Our starting design is a nanobody, and its target is a coenzyme Q-binding protein from Burkholderiales, of the COQ10 START domain family. Every structure and every change in binding that I describe comes from computation rather than measurement.

Here is the target: MSPTRFVLISRWRLHCPAPQVWALLTHLEGWPQWWPHVREVNIIKRSLPGQTGTHAQLTWQTALGYQLTIDALNTRTERHPDGHGEIEGQSNGDLRGHGLWLIDPVSPDVVDVTYRYQVELTRPWMRRFAPVLRGLFAWNHFTVMRAGAIGMARRLRCEVSEIANWRGGTA

And here is the starting nanobody: QVQLAESGGGLVQPGGSLRLSCSASGGEFDYLVMGWYRQAPGKQRELVASIDPGPGGNTNYADSVKGRFTISRDNVEKRVYLEMNNLKPEDTAVYYCNAIENFTEYWGQGTQVTVSS

The two are predicted to dock like this:
């Protein structure tokens, strides 16, 4: 696998109803209010109801002292009657990739949230030093994801009982 | 699709109070982030207040209305309210109910609030 490419998977177990988690994830302009590493969200284009294609530019403060600017495009949003749901998107800018959120209700008051991110580094310095810094870039991603889980739980006044992170091999 | 209907606008003297109501239908209210925006003549539409779904849902307020306006929601009746106190002439605008669902948004038709002597 190229040192500039990652498959990064996070799973959160939250003790709150799935609708609240879904609402927070699909309200992009609200992310800076609960996700500490999200500094700014600028909605570039909002799709019409019932369609996909909402495009936002997100500014992320990394745990490593620099910022990333990422364009995110929502390409699929599906919610099923039982509360299971999928949110799919593409990113471009400082990171290029494909993201998938899975929202899986375990019970009326417990939900599992999984995020799978298949990503390539685009900035020249990150690509040049990726063989040496690959572990730190992955650590940063998981640090940001952990802060998201804790921030979401605090926002929703619920508990997070599990945060698991791992790298995928070949997806 | 979500349909939004506002009520409660009107003419009020400075220092007075009004309560706006917005009913939501045609969707799942528990998934909606609800809010109020306003637009004065010649100005851009601006956020007044928003409220997240769920018990004790978190609120957000524009600085110009903090301490004077209160947003709340009733999940049983599927309504959102804006209690406006100590109204000022600068609060004169059309107030719009807003809902966010699945990265998209819905708007009501608006209700006029006029604060004048």

I number each chain sequentially, without an antibody numbering scheme. All three CDRs touch the target. In CDR1, E28 and Y31 meet the target's R79, while in CDR2, D52 and N58 meet its R155. CDR3 runs from the target's H27 past W22 and T77, and on to the loop carrying R46 and P49.

We begin with E101Y, in CDR3, where the glutamate forms a salt bridge with the target's R79. The predicted result is an improvement, so this mutant becomes our baseline, the design to beat. Y101 hydrogen-bonds to R79, while its neighbour N102 gives up its own bond to that arginine. Apparently R79 needs no charged partner here, perhaps because tyrosine offers a polar contact at a lower cost in shed water.

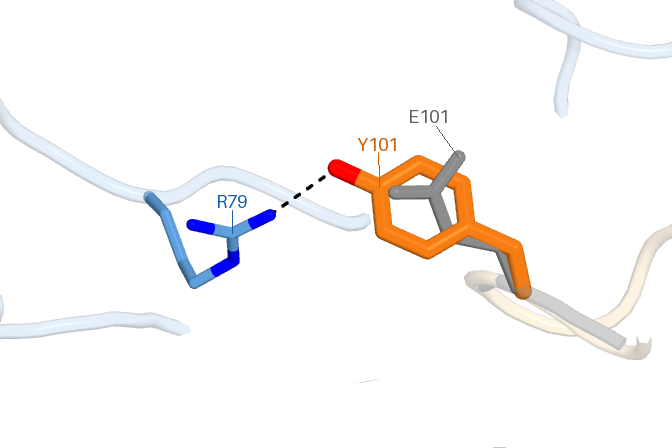
E101Y beside the target's R79, with the old side chain in gray, the new one in orange and target residues in blue. Dashes in these pictures mark polar contacts in a single prediction; some don't hold up in repeat predictions, and the text doesn't count them.

Next door is N102L. The asparagine hydrogen-bonds to the target's W22 and rests against both W22 and T77. This mutant is predicted to leave the nanobody better able to bind, and we carry it forward. Leucine keeps both packing contacts without the hydrogen bond. I infer that the tryptophan ring and the threonine methyl favor a well-fitting nonpolar neighbour over an amide.

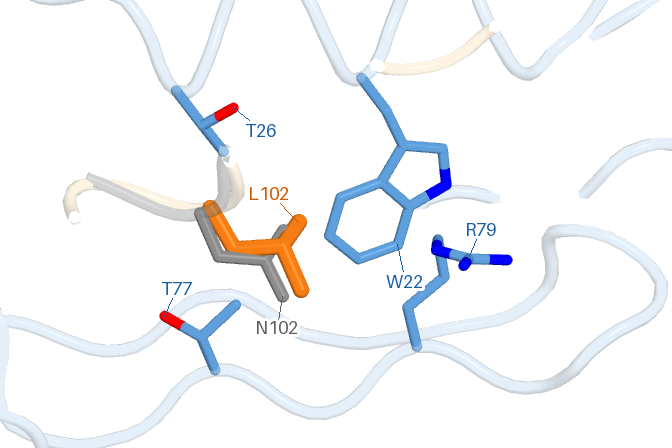
N102L with target residues W22, T26, T77 and R79.

Now consider F103A. This CDR3 phenylalanine nestles among the target's T26, L28, T54, N74, T77 and I87, and its backbone hydrogen-bonds to T26 and T54. With alanine, predicted affinity falls sharply, so we keep the phenylalanine. The mutant cannot be placed reliably on the target. A methyl group would leave most of that pocket empty, which suggests that the ring is an anchor.

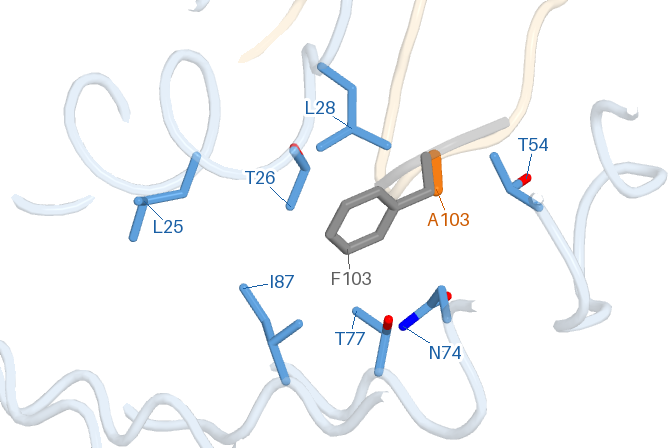
F103A laid onto the baseline pose, among target residues including T26, L28, T54 and I87.

L102I swaps one isomer for another, where the leucine lies against the target's W22 and T77. When we apply it, binding is expected to weaken, and leucine stays. Isoleucine still meets W22 but loses T77. Our F103 also loses T77, and our T104 loses the target's L48. Branching close to the backbone probably unsettles this stretch of loop, so shape seems to matter along with hydrophobicity.

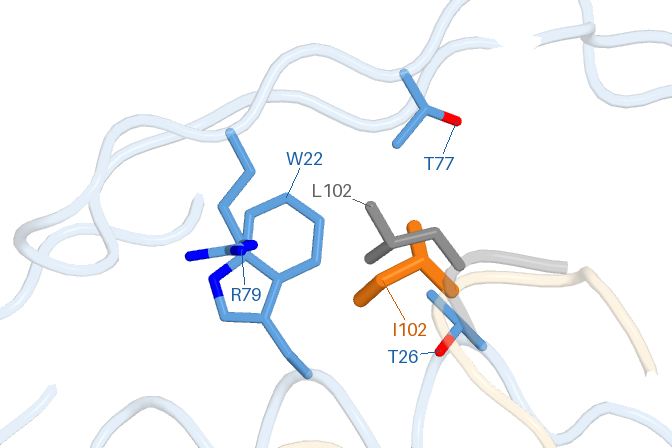
L102I with target residues W22, T26, T77 and R79.

Over in CDR2, D52I replaces an aspartate that forms a salt bridge with the target's R155. The computed verdict is neutral, and the baseline stands. Isoleucine leans against the target's L24 and R155, while framework residue N60 trades a hydrogen bond to the target's Q33 for simple packing. An arginine has a hydrocarbon stalk as well as a charged tip, and nonpolar contact may roughly repay the lost bridge.

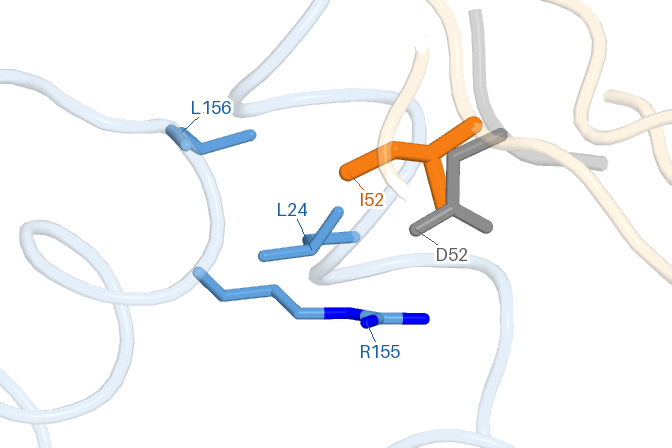
D52I with target residues L24, R155 and L156.

Y31F+F103M changes two loops at once. In CDR1, Y31 lies against the target's P19, W22 and R79, and in the current baseline it also hydrogen-bonds to R79. F103 occupies the pocket we just visited. The prediction for the pair is a major setback, so neither is kept. No dependable binding pose emerges. One substitution removes a hydroxyl and the other replaces a flat ring with a flexible chain, and this mutant alone cannot divide the blame.

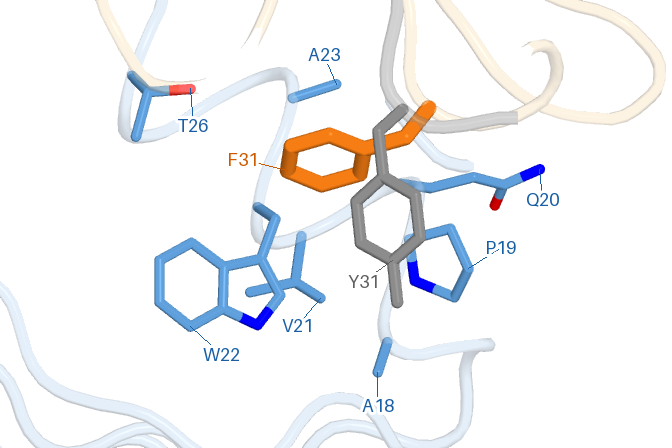
The Y31F substitution laid onto the baseline pose, near target residues including P19, W22 and A23.

Y101F removes the hydroxyl from the CDR3 tyrosine that hydrogen-bonds to the target's R79. This mutant is modelled as far less able to bind, and the tyrosine remains. Phenylalanine only grazes R79, and our T104 slips off the target's L48. Glutamate and tyrosine can both offer the arginine an oxygen, whereas a bare ring cannot, so that polar contact is probably important.

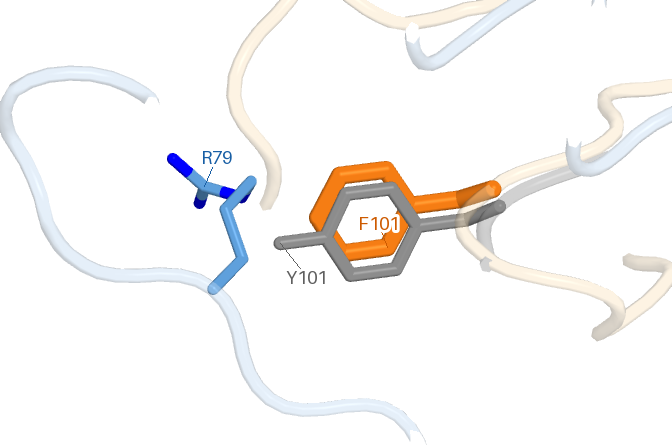
Y101F beside the target's R79.

F103Y goes the other way, adding a hydroxyl to the ring that sits between the target's L28, I87 and their neighbours. Here affinity is predicted to decrease, and we stay with phenylalanine. Tyrosine retains most of the packing and the backbone bond to T54, but loses contact with T77 and the backbone bond to T26. The pocket seems closely fitted to phenylalanine, with the extra oxygen nudging the residue out of position.

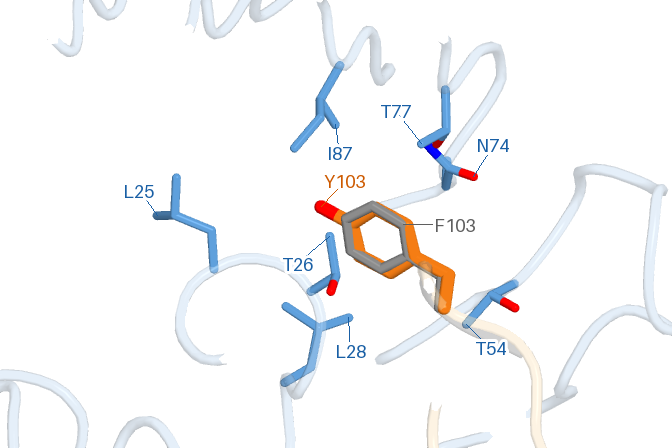
F103Y among target residues including T26, L28, T54, T77 and I87.

Back in CDR1, Y31L replaces the tyrosine that touches the target's P19 and W22 and hydrogen-bonds to R79. With it applied, binding is expected to weaken greatly, so we set it aside. Leucine reaches the same residues but cannot make the hydrogen bond, and the nanobody shifts. Our D30 leaves the target's P19, and our G56 and N60 lose hydrogen bonds to its R157 and Q33. Nonpolar contact alone seems insufficient to hold this orientation.

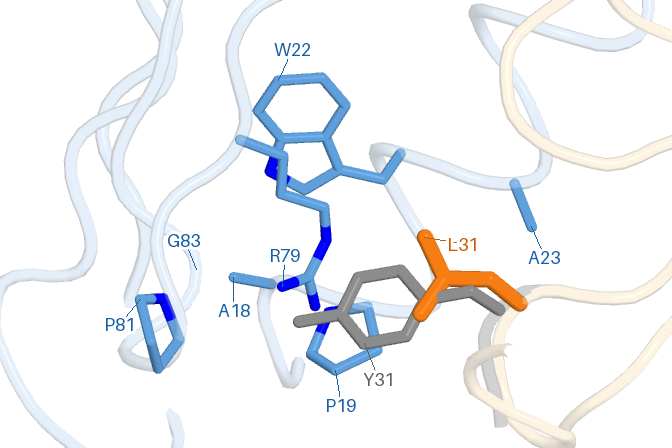
Y31L with target residues including P19, W22 and R79.

D52H returns to the CDR2 aspartate and its salt bridge with the target's R155. The computed verdict is a heavy loss, and the baseline is unchanged. There is no trustworthy pose to inspect. My guess is that a bulky, polar histidine supplies neither the charge of aspartate nor the nonpolar fit of isoleucine.

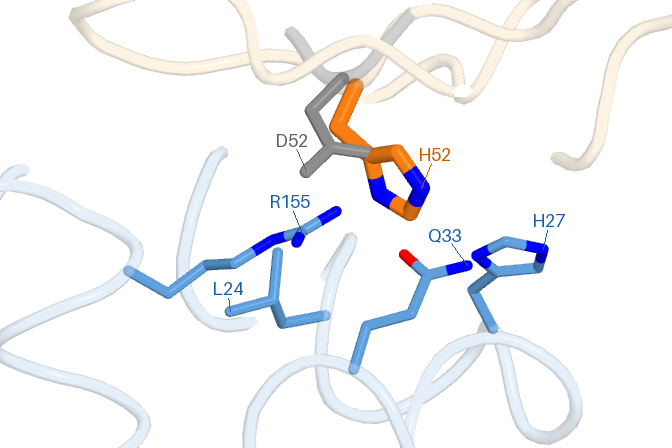
D52H laid onto the baseline pose, with target residues L24, H27, Q33 and R155.

Further along CDR2 we have P55W, at a proline that just brushes the target's Q20. In summary, we get a large predicted setback, and the proline stays. Tryptophan also just brushes Q20, so the contacts do not explain the result. Proline restricts the backbone, and it may be helping to shape the loop.

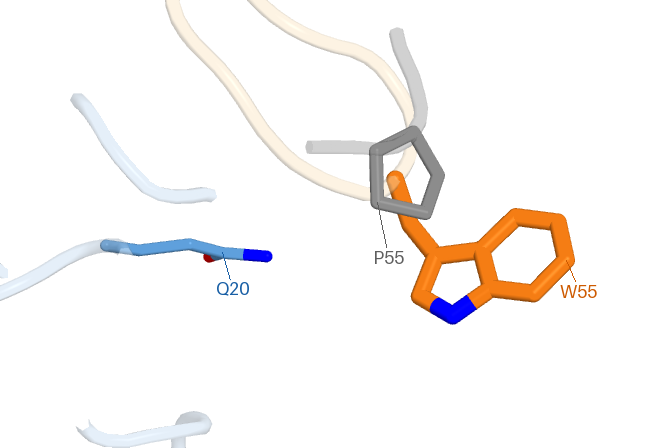
P55W beside the target's Q20.

Now take Y31F by itself, again at the tyrosine that meets the target's P19, W22 and R79. The mutant is predicted to be much less able to bind, and we do not adopt it. Its position on the target becomes uncertain. Together with the leucine result, this points to the hydroxyl and its bond to R79. Y31F could also account for the earlier double mutant, which leaves the effect of F103M unknown.

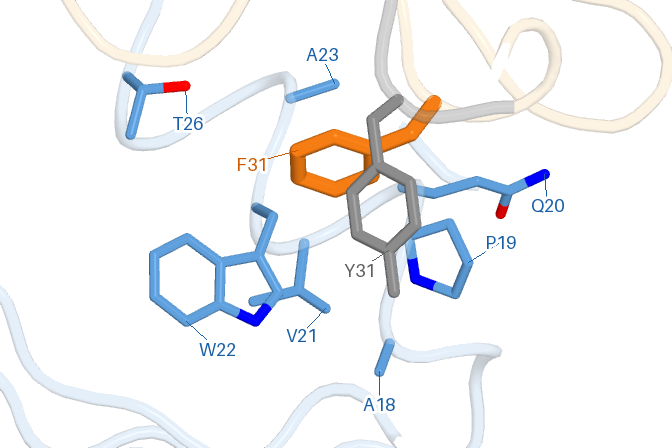
Y31F laid onto the baseline pose, near target residues including P19, W22 and A23.

D52S puts a small polar residue in place of the aspartate paired with the target's R155. Affinity is predicted to drop steeply, so we keep the baseline. The nanobody moves, leaving the serine in faint contact with the target's E88 and H98. Our N58 loses its hold on R155, and our G56 loses its bond to R157. Serine presumably offers too little, having neither a charge nor much nonpolar surface.

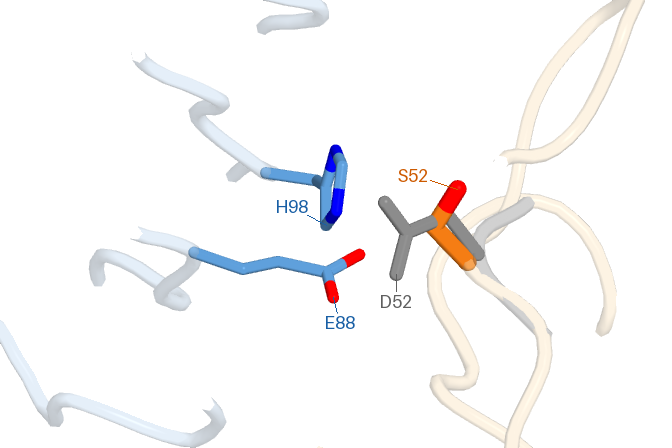
D52S near the target's E88 and H98, with the baseline nanobody laid onto the mutant's pose.

D52I+N58G combines two CDR2 substitutions. D52 has its salt bridge, while N58 rests on the target's R155 and hydrogen-bonds to that residue's backbone and to R157. When both are applied, binding is expected to strengthen, and this becomes the baseline. I52 settles against the target's L24 and R155, and G58 hardly reaches R155. Our G56 loses its bond to R157, and N60 again packs against Q33 instead of bonding to it.

Since D52I alone was neutral, N58G appears to make the difference, at least alongside isoleucine. The contacts do not show why, though glycine might let the loop relax around I52.

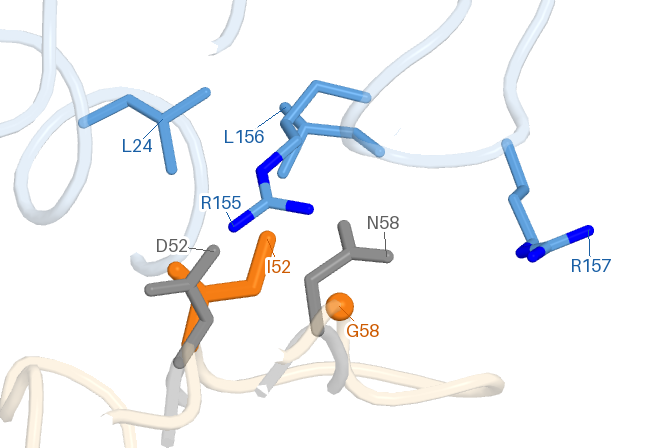
D52I+N58G with target residues L24, R155, L156 and R157.

D30N removes a charge in CDR1, where the aspartate rests against the target's P19. The computed verdict is neutral, so we retain the aspartate. Asparagine makes the same contact. The two are similar in shape, and proline has no charge to pair with, which probably explains the indifference.

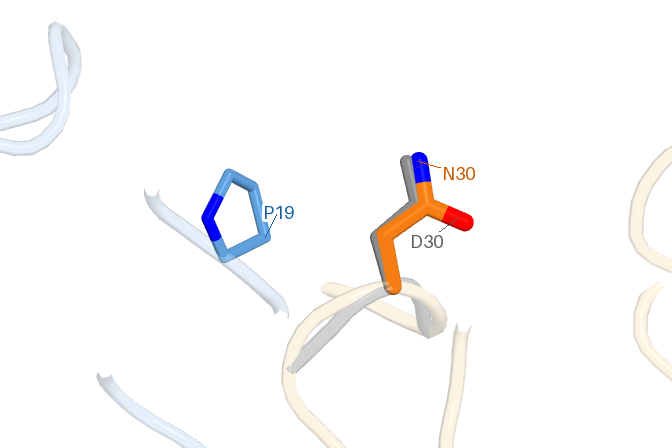
D30N beside the target's P19.

The best design overall therefore carries D52I+N58G+E101Y+N102L. It is predicted to bind far better than our starting nanobody, and its interface is modelled with confidence.

Here is its sequence: QVQLAESGGGLVQPGGSLRLSCSASGGEFDYLVMGWYRQAPGKQRELVASIIPGPGGGTNYADSVKGRFTISRDNVEKRVYLEMNNLKPEDTAVYYCNAIYLFTEYWGQGTQVTVSS

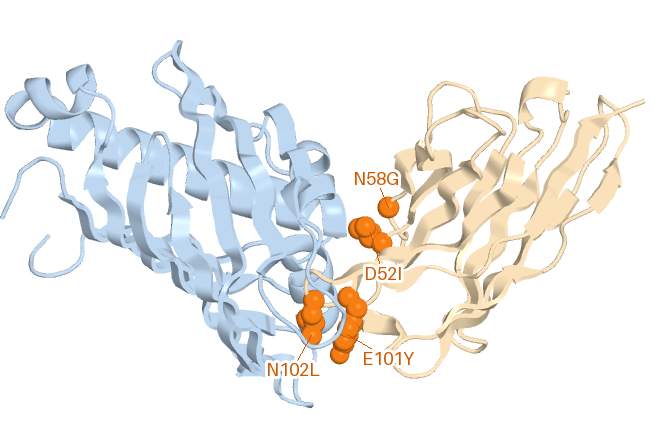
The final complex, with the target in pale blue, the nanobody in pale orange and side chains that differ from the start as orange spheres.

So what does this target want from a binder? The predictions favor phenylalanine at binder position 103, filling the pocket around the target's L28 and I87, and leucine at 102, against its W22 and T77. They favor tyrosines at 31 and 101, both hydrogen-bonding to the target's R79. Near its L24 and R155, binder position 52 accepts aspartate or isoleucine, and isoleucine does best with glycine at 58. Position 30 takes either aspartate or asparagine.

The same predictions argue against removing either tyrosine hydroxyl, shrinking the ring at 103 to a methyl or adding a hydroxyl to it, and placing isoleucine at 102. They also disfavor histidine or serine at 52, and tryptophan in place of the proline at 55.